The target is an ASCH domain-containing protein from Bacillota.

Target sequence: MINVAEIITDPDFCQPYILYRKTTVFVGGRPKSSEKAIPRNGVIVAANTKDLLQVPEGDRAKGIIAVYDTEPLLVTNEAGISDEIEWREERYRLFQIWPYKDYGYYKALGERMVGD

Starting minibinder sequence: SEEEEEYRREAEKFKKMLRDTINDIREARVKLEEVEEEMEEGDDDDEDEEEELEEYEELLKNQLMFNTKMFKHLIRQMAENGLGEEIIEVLRNV

Folding the sequences together gives this model.
Amino acid sequence: MINVAEIITDPDFCQPYILYRKTTVFVGGRPKSSEKAIPRNGVIVAANTKDLLQVPEGDRAKGIIAVYDTEPLLVTNEAGISDEIEWREERYRLFQIWPYKDYGYYKALGERMVGD
Amino acid sequence: SEEEEEYRREAEKFKKMLRDTINDIREARVKLEEVEEEMEEGDDDDEDEEEELEEYEELLKNQLMFNTKMFKHLIRQMAENGLGEEIIEVLRNV
């Protein structure tokens, strides 16, 4: 059985990053958005060509990161909106997840958020 | 048998991952060369463009380092699982 979790948690490659998890809860029947900063450790690299097939054309490769983590990463679903990640003081919104649970990890793509 | 089928499926998973890792290493090297050429031509006035290029270079270096470690790890795991001939097969065909 392939197991790559060991490499993803290797301190030679693994780096701390901040995951911003967005949640919407109902308080008194009204939606309320919140954001929780969660310290994480993972591998942050450039997206490869196969990954980039999901992204509109242009200079997209330079604004896209790939993240590997042994803990779940989330994109827009019924439970909430996409996670965001902070790397080098810039924020990236996740738009694609591959749950490689059989190999012990999750892979995500994040696009640099426009603006400030 | 079911055991032979499972062994073959596992071997194919290893081979695919090794092949993908090698291809990712090659791709990162090509992209790094392109970025380095852009940086040599750079000394333009656009600080934002220069910063983007430096960030991308760092991401590519991280990709190369990570996939190099993955390559060594996959080789070790395949050898420990008696898949030495499968290693050779992948290396000959990439």

All structures here are computed, and every change in binding reflects how a structure prediction model rates that variant's interface, not a measurement.

## Round 1

The binder mutations E10W/L59K give a predicted loss against the starting design. Leu59, in the binder's second helix, nestles among the target's Ile44, Val45, Ala46, Ile65 and Trp87. Lysine keeps the backbone hydrogen bond to Ala46 and finds new polar partners, but leaves Ile44 and Val45 and brings its charge near target Arg112. Position 10, in the first helix, only grazes the target with either side chain, so the charge in a hydrophobic site is the likelier cause. The pair is dropped.

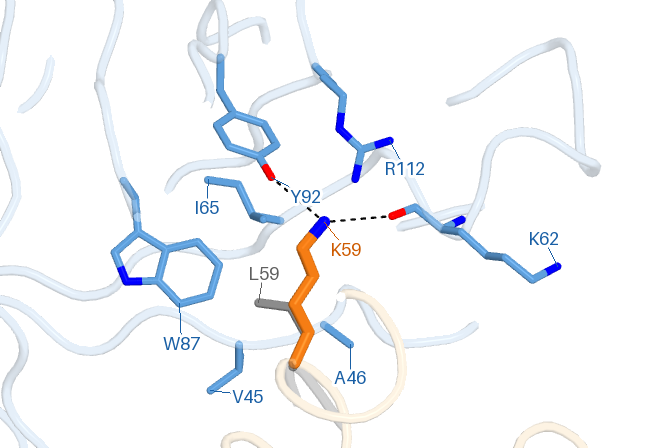
L59K near target Ala46, Ile65, Trp87 and Arg112, with the old side chain gray, the new one orange and target residues blue. Here and below, any dashes link polar atoms that lie close in one sampled model; only those that persist from model to model count as bonds in the text.

## Round 2

With E27D/Y56L, predicted binding is about unchanged. The shorter Asp27, in the first helix, preserves the hydrogen bonds to target Thr49, which binder Lys31 now also reaches. Leu56, in the second helix, largely gives up the tyrosine's packing against target Ala61 and Lys62. The mutations may each be neutral or may offset one another, and the starting design stays.

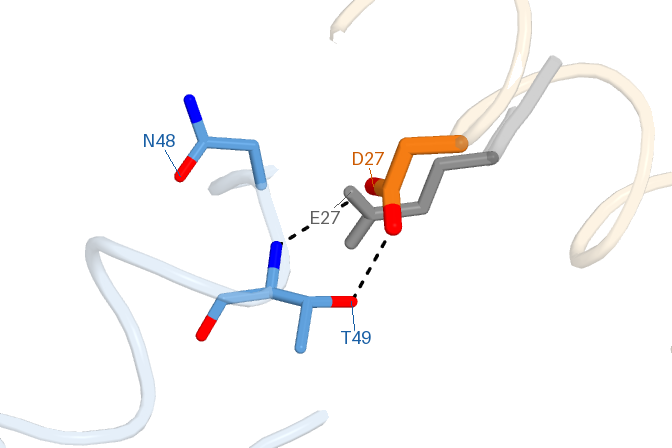
E27D beside target Asn48 and Thr49.

## Round 3

Y56L/Q63D makes the binder less likely to bind, by the model. No reliable pose emerges, so the new contacts are unknown. Binder Gln63 had rested on target Val45, and a carboxylate could be costly against that nonpolar side chain. Since Y56L was tolerated in round 2, suspicion falls mainly on the aspartate. Neither mutation is kept.

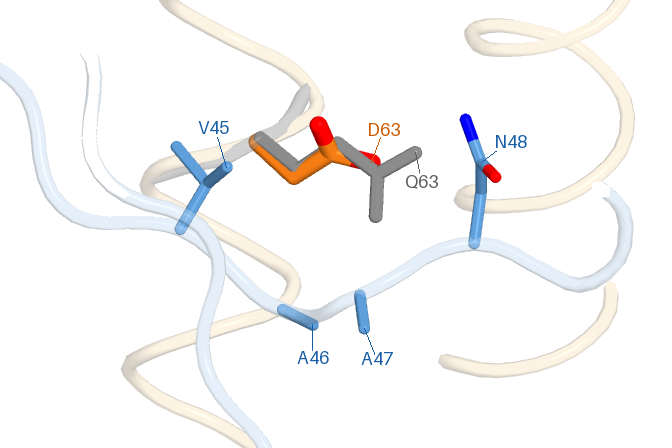
Q63D with target Val45, Ala46, Ala47 and Asn48.

## Round 4

L59Y/L60Y is predicted to destabilize the complex severely and is discarded. Both binder leucines had lain against target Ala46, with Leu59 also fitting between Ile65 and Trp87. The model cannot place the variant with confidence. Adjacent tyrosines may simply be too bulky for a spot where the two backbones come close enough to hydrogen bond.

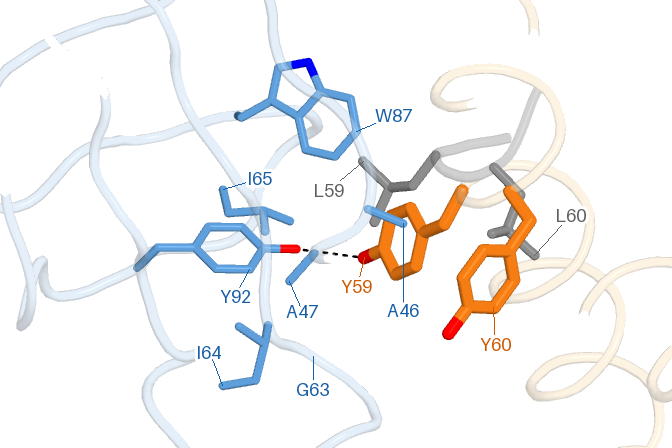
L59Y/L60Y around target Ala46, Ile65 and Trp87.

## Round 5

E10W/E58R leaves expected affinity much as it was. Binder Glu58 had packed against target Trp87 and formed a salt bridge with Arg88. Arginine instead sets like charges together, but binder Glu55 takes over the bridge, which may explain the tolerance. Trp10 finds no lasting partner, and the starting design is retained.

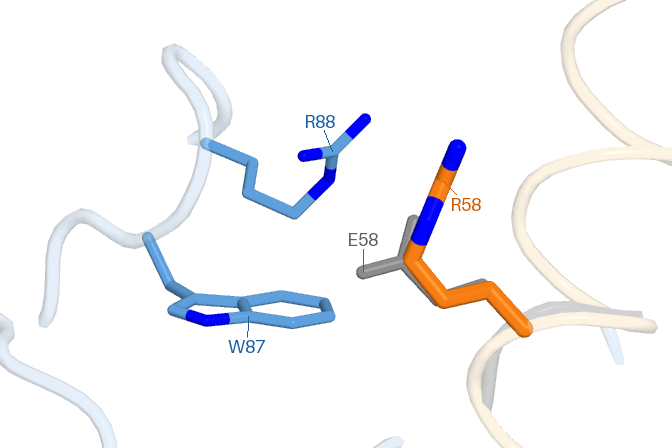
E58R next to target Trp87 and Arg88.

## Round 6

L60Q/K69R brings a predicted gain. Arg69, in the second helix, keeps the lysine's packing on target Ile7 and Phe13 and its salt bridge to Asp10, while also reaching target Glu6. Its broad guanidinium group is well suited to spanning neighboring carboxylates. Gln60 lies on target Ala46 as leucine did, and binder Gln63 gains a hydrogen bond to that alanine's backbone. Either mutation could be responsible, and together they give the best design so far.

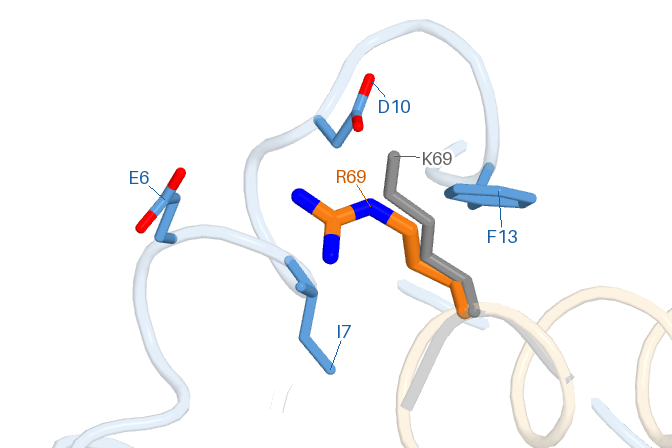
K69R among target Glu6, Ile7, Asp10 and Phe13.

## Round 7

Adding F14Y/L59V to that design produces a large predicted loss. Tyr14, in the first helix, still packs against target Ile2 and adds a hydrogen bond to its backbone. Val59 holds on to target Val45, Ala46 and Trp87 but no longer reaches Ile44 or Ile65. An underfilled hydrophobic site is the most plausible explanation, and the variant is set aside.

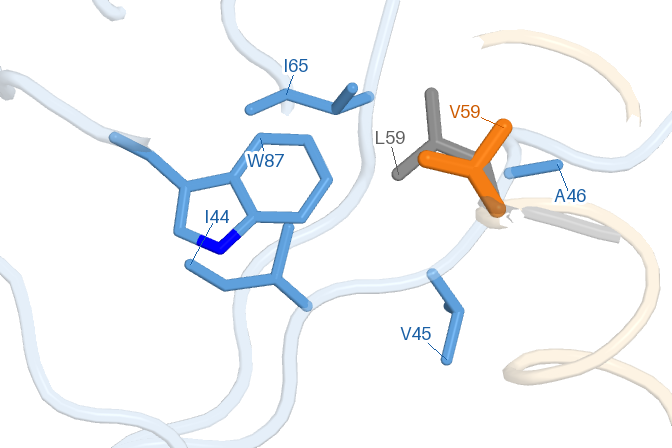
L59V facing target Ile44, Val45, Ala46, Ile65 and Trp87.

## Round 8

Y56D/Q60E is expected to reduce affinity and is not kept. The binder's Tyr56 ring had lain along target Lys62, whereas aspartate makes no stable contact, and binder Glu52 and Leu53 lose their packing on that lysine too. Glu60 still touches target Ala46, now placing a charge by a nonpolar residue. Either change could contribute.

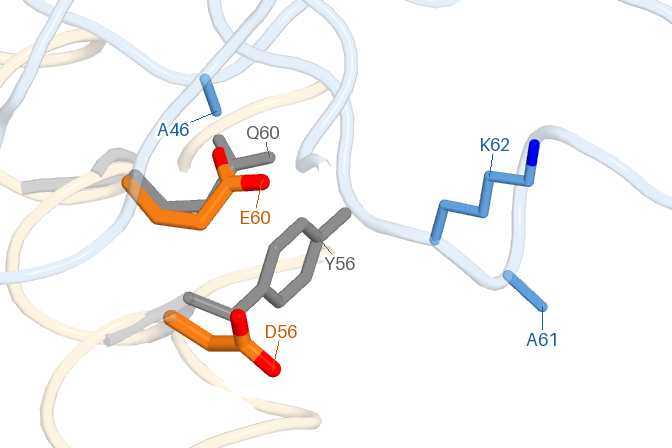
Y56D/Q60E near target Ala46, Ala61 and Lys62.

## Round 9

The binder carrying E27K/L59F is less likely to bind, by the model, and its pose shifts. Lys27 loses the glutamate's hydrogen bonds to target Thr49. Phe59 trades target Ile44 and Trp87 for Ala47, Ile64 and Ala66, and the backbone hydrogen bond to Ala46 disappears. The ring may not fit where leucine did, though the lost polar anchor could matter as well. Both mutations are dropped.

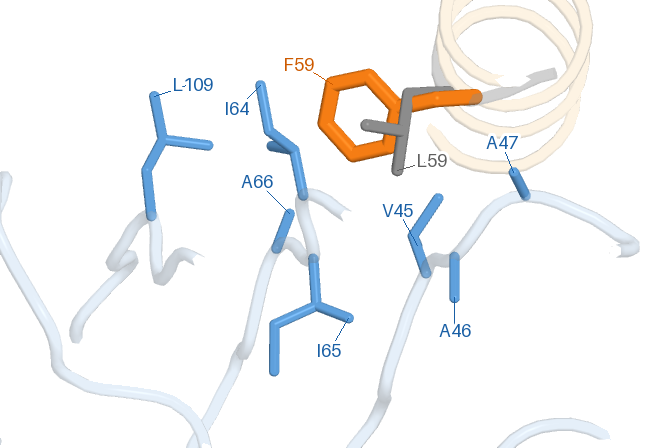
L59F near target Val45, Ala46, Ile64 and Ile65, with the old binder laid onto the new pose.

## Round 10

K13E/Q63A is predicted to stabilize the complex. In the first helix, Glu13 retains the lysine's packing against target Tyr103 and adds a hydrogen bond to it. Ala63 gives up the glutamine's hydrogen bond to target Ala46 but still touches Val45, a nonpolar neighbor that should suit a methyl group. Their separate contributions are unknown, and the variant becomes the best design so far.

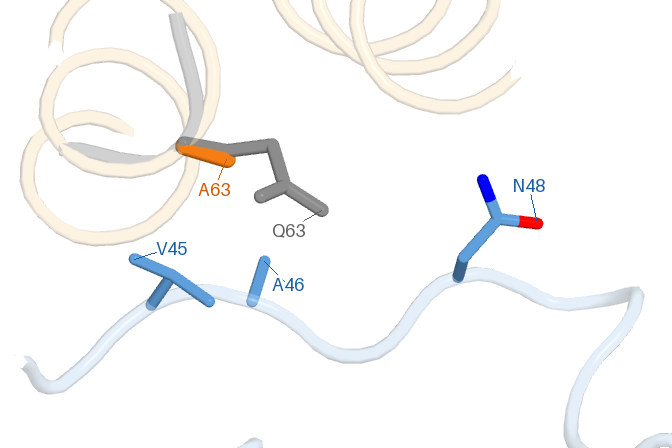
Q63A beside target Val45, Ala46 and Asn48.

## Round 11

Y56L/M70I is expected to reduce affinity sharply. Leu56 loses the tyrosine's hold on target Lys62. In the second helix, Ile70 contacts target Ile7 in place of the methionine's partner Val4, and the binder's Phe14 and Met17 come away from target Ile2 and Tyr103. Because Y56L was tolerated in round 2, the stiff, branched isoleucine is the stronger suspect, although the background has since changed. The pair is discarded.

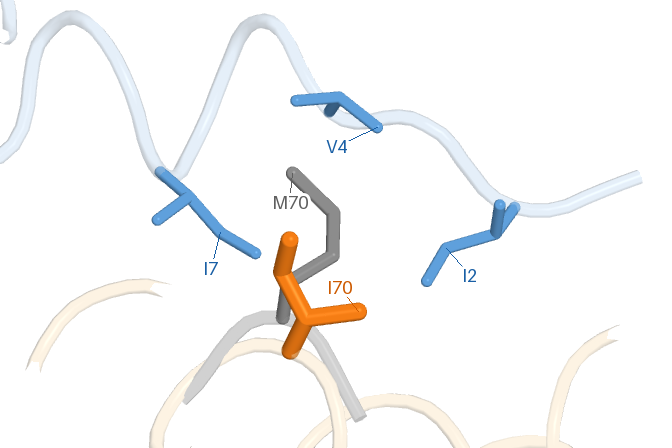
M70I with target Ile2, Val4 and Ile7.

## Round 12

A predicted loss follows from E10W/E52Y, so neither is kept. Binder Glu52 had formed a salt bridge with target Arg112. Tyrosine exchanges this for packing on target Lys62 and a hydrogen bond to the Gly63 backbone, apparently a poor trade. Trp10 also only brushes target Met1, on which the glutamate had packed.

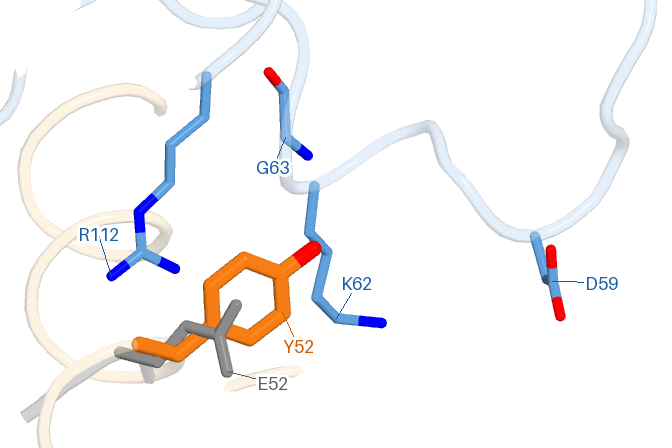
E52Y among target Asp59, Lys62, Gly63 and Arg112.

## Round 13

E27D/E86H is expected to enhance affinity. As in round 2, Asp27 keeps the hydrogen bonds to target Thr49 and binder Lys31 joins in, while binder Phe14 now also touches target Met1. Position 86, in the third helix, has no persistent target contact before or after. The contacts do not settle why this pair helps when the earlier E27D pair did not. It is carried forward as the best design so far.

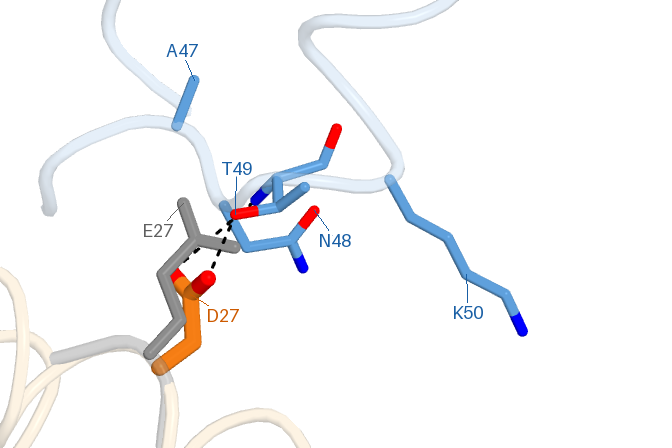
E27D alongside target Ala47, Asn48, Thr49 and Lys50.

## Round 14

F14V/E55Y makes no appreciable difference to predicted binding. Tyr55 removes a negative charge near target Glu90, packs against Trp87 and Glu90, and hydrogen bonds to Tyr92 and the Trp87 backbone. Val14 stays on target Ile2 but swaps Met1 for Tyr103, and binder Met17 loses Ile2. Gains in one patch may cancel losses in the other, and the variant is not adopted.

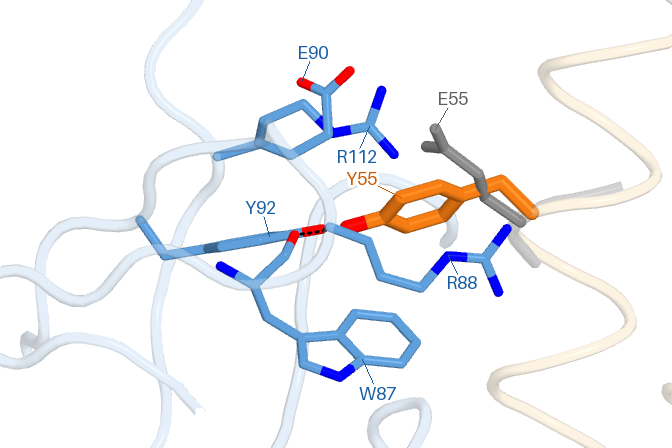
E55Y near target Trp87, Arg88, Glu90 and Tyr92.

## Round 15

The E6A/K31Q variant is about as likely to bind as the best design so far, by the model. Binder position 6 has no regular target partner with either side chain. Gln31 rests against target Thr49 without the lysine's hydrogen bond, suggesting that this bond is dispensable. The mutations are not retained.

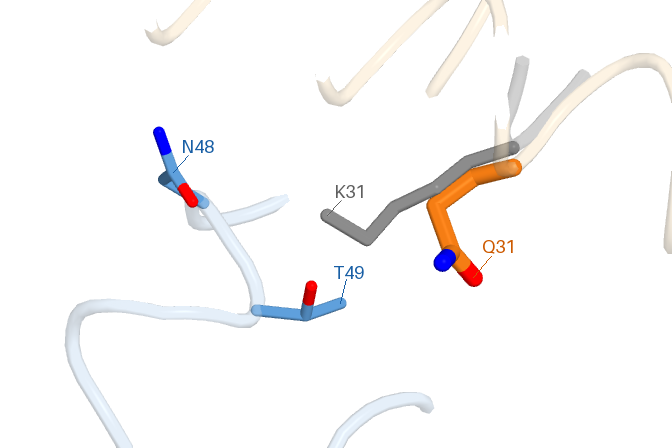
K31Q beside target Asn48 and Thr49.

## Round 16

R29Q/N62P is predicted to destabilize the complex and is dropped. Binder position 29 stays clear of the target, but Asn62 had hydrogen bonded to the backbone of target Ile44 and packed against Val45. Proline loses the bond and nearly all of the packing. Lacking a backbone NH, it may also distort the second helix close to Leu59.

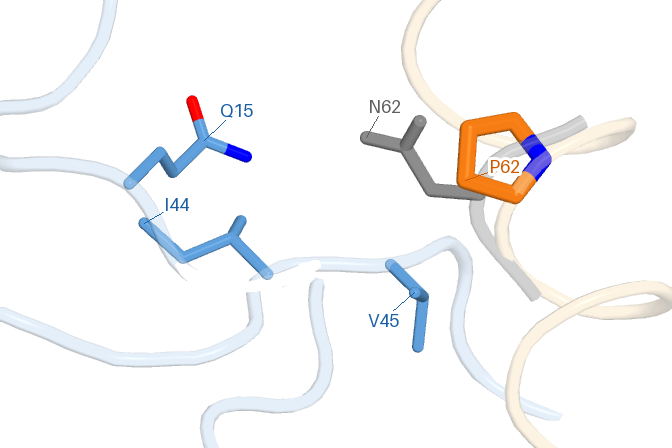
N62P opposite target Gln15, Ile44 and Val45.

## Round 17

Expected affinity holds steady with N23W/D24L. Trp23, in the first helix, spreads over target Asn48, Thr49 and Lys50, where asparagine had no consistent contact. Leu24 still touches Asn48 but cannot make the aspartate's hydrogen bond, and the salt bridge from binder Asp20 to Lys50 goes too. Added packing on this polar loop seems only to replace the polar bonds lost, and the design stays as it was.

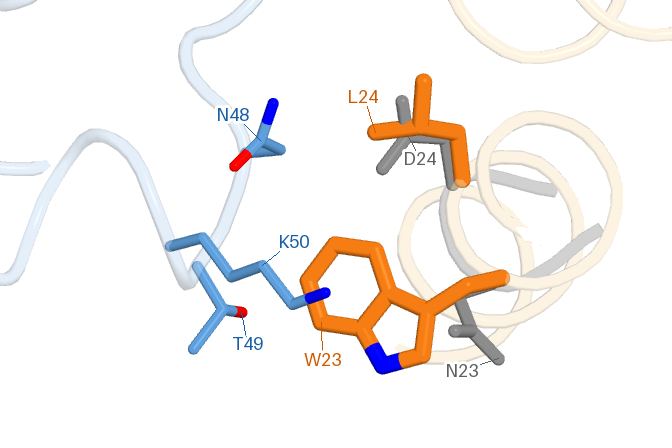
N23W/D24L against target Asn48, Thr49 and Lys50.

## Round 18

E55L/Q77M yields neither a predicted gain nor a loss, and is not kept. Leu55 removes the like-charge pairing with target Glu90 and packs against Trp87, Arg88 and Glu90. Met77, in the second helix, exchanges a hydrogen bond to the backbone of target Asn3 for contact with Ile2. As in round 14, relieving the apparent repulsion at position 55 comes with no net benefit for the pair.

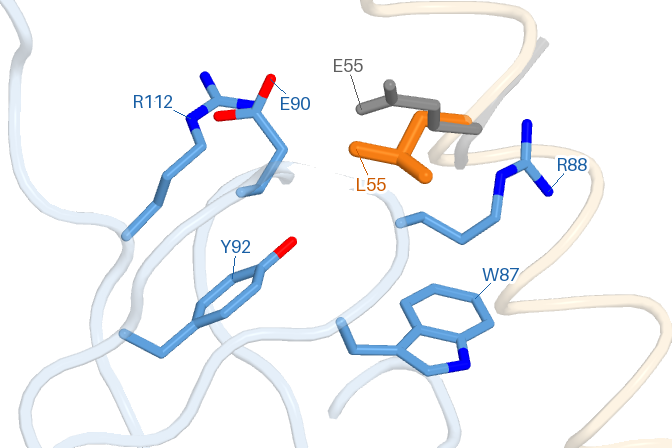
E55L near target Trp87, Arg88 and Glu90.

## The final design

The best design overall comes from round 13 and carries K13E/E27D/L60Q/Q63A/K69R/E86H. By the model, it is far more likely to bind than the starting design, and its interface is predicted with confidence.

Final sequence: SEEEEEYRREAEEFKKMLRDTINDIRDARVKLEEVEEEMEEGDDDDEDEEEELEEYEELQKNALMFNTRMFKHLIRQMAENGLGEHIIEVLRNV

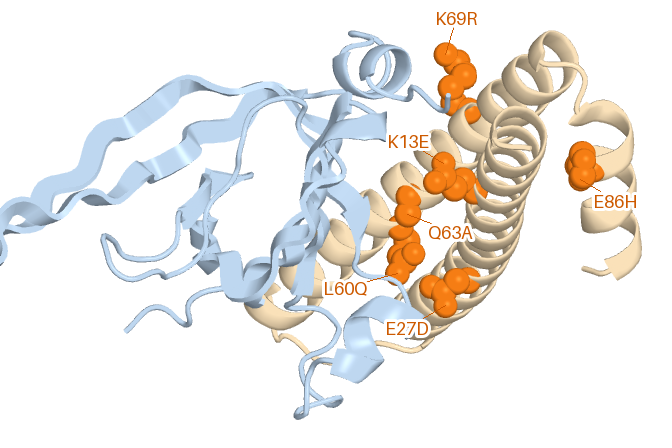
The final complex, with the target pale blue, the binder pale orange and side chains that differ from the start as orange spheres.

## What this target wants

The predictions favor a second helix fitted closely against the target's Ile44, Val45 and Ala46. Leucine suits binder position 59, since every variant with lysine, valine, phenylalanine or tyrosine there fares worse, though each carries another mutation. Beside it, the model favors Asn62 bonded to the target backbone, an uncharged Gln60, a small Ala63, and Tyr56 along target Lys62.

Farther along, binder Phe66, never varied, and the flexible Met70 cover the hydrophobic patch around target Ile7, while Arg69 pairs with target Asp10. The first helix contributes hydrogen bonds, with acidic side chains favored at position 13 for target Tyr103 and at position 27 for Thr49.

The changes to avoid, as inferred from paired mutations, are a charge or a change of size at binder position 59, acids at 56, 60 or 63, proline at 62, isoleucine at 70, lysine at 27 and tyrosine at 52. Variants with extra packing at positions 23 and 55 are tolerated but bring no predicted gain.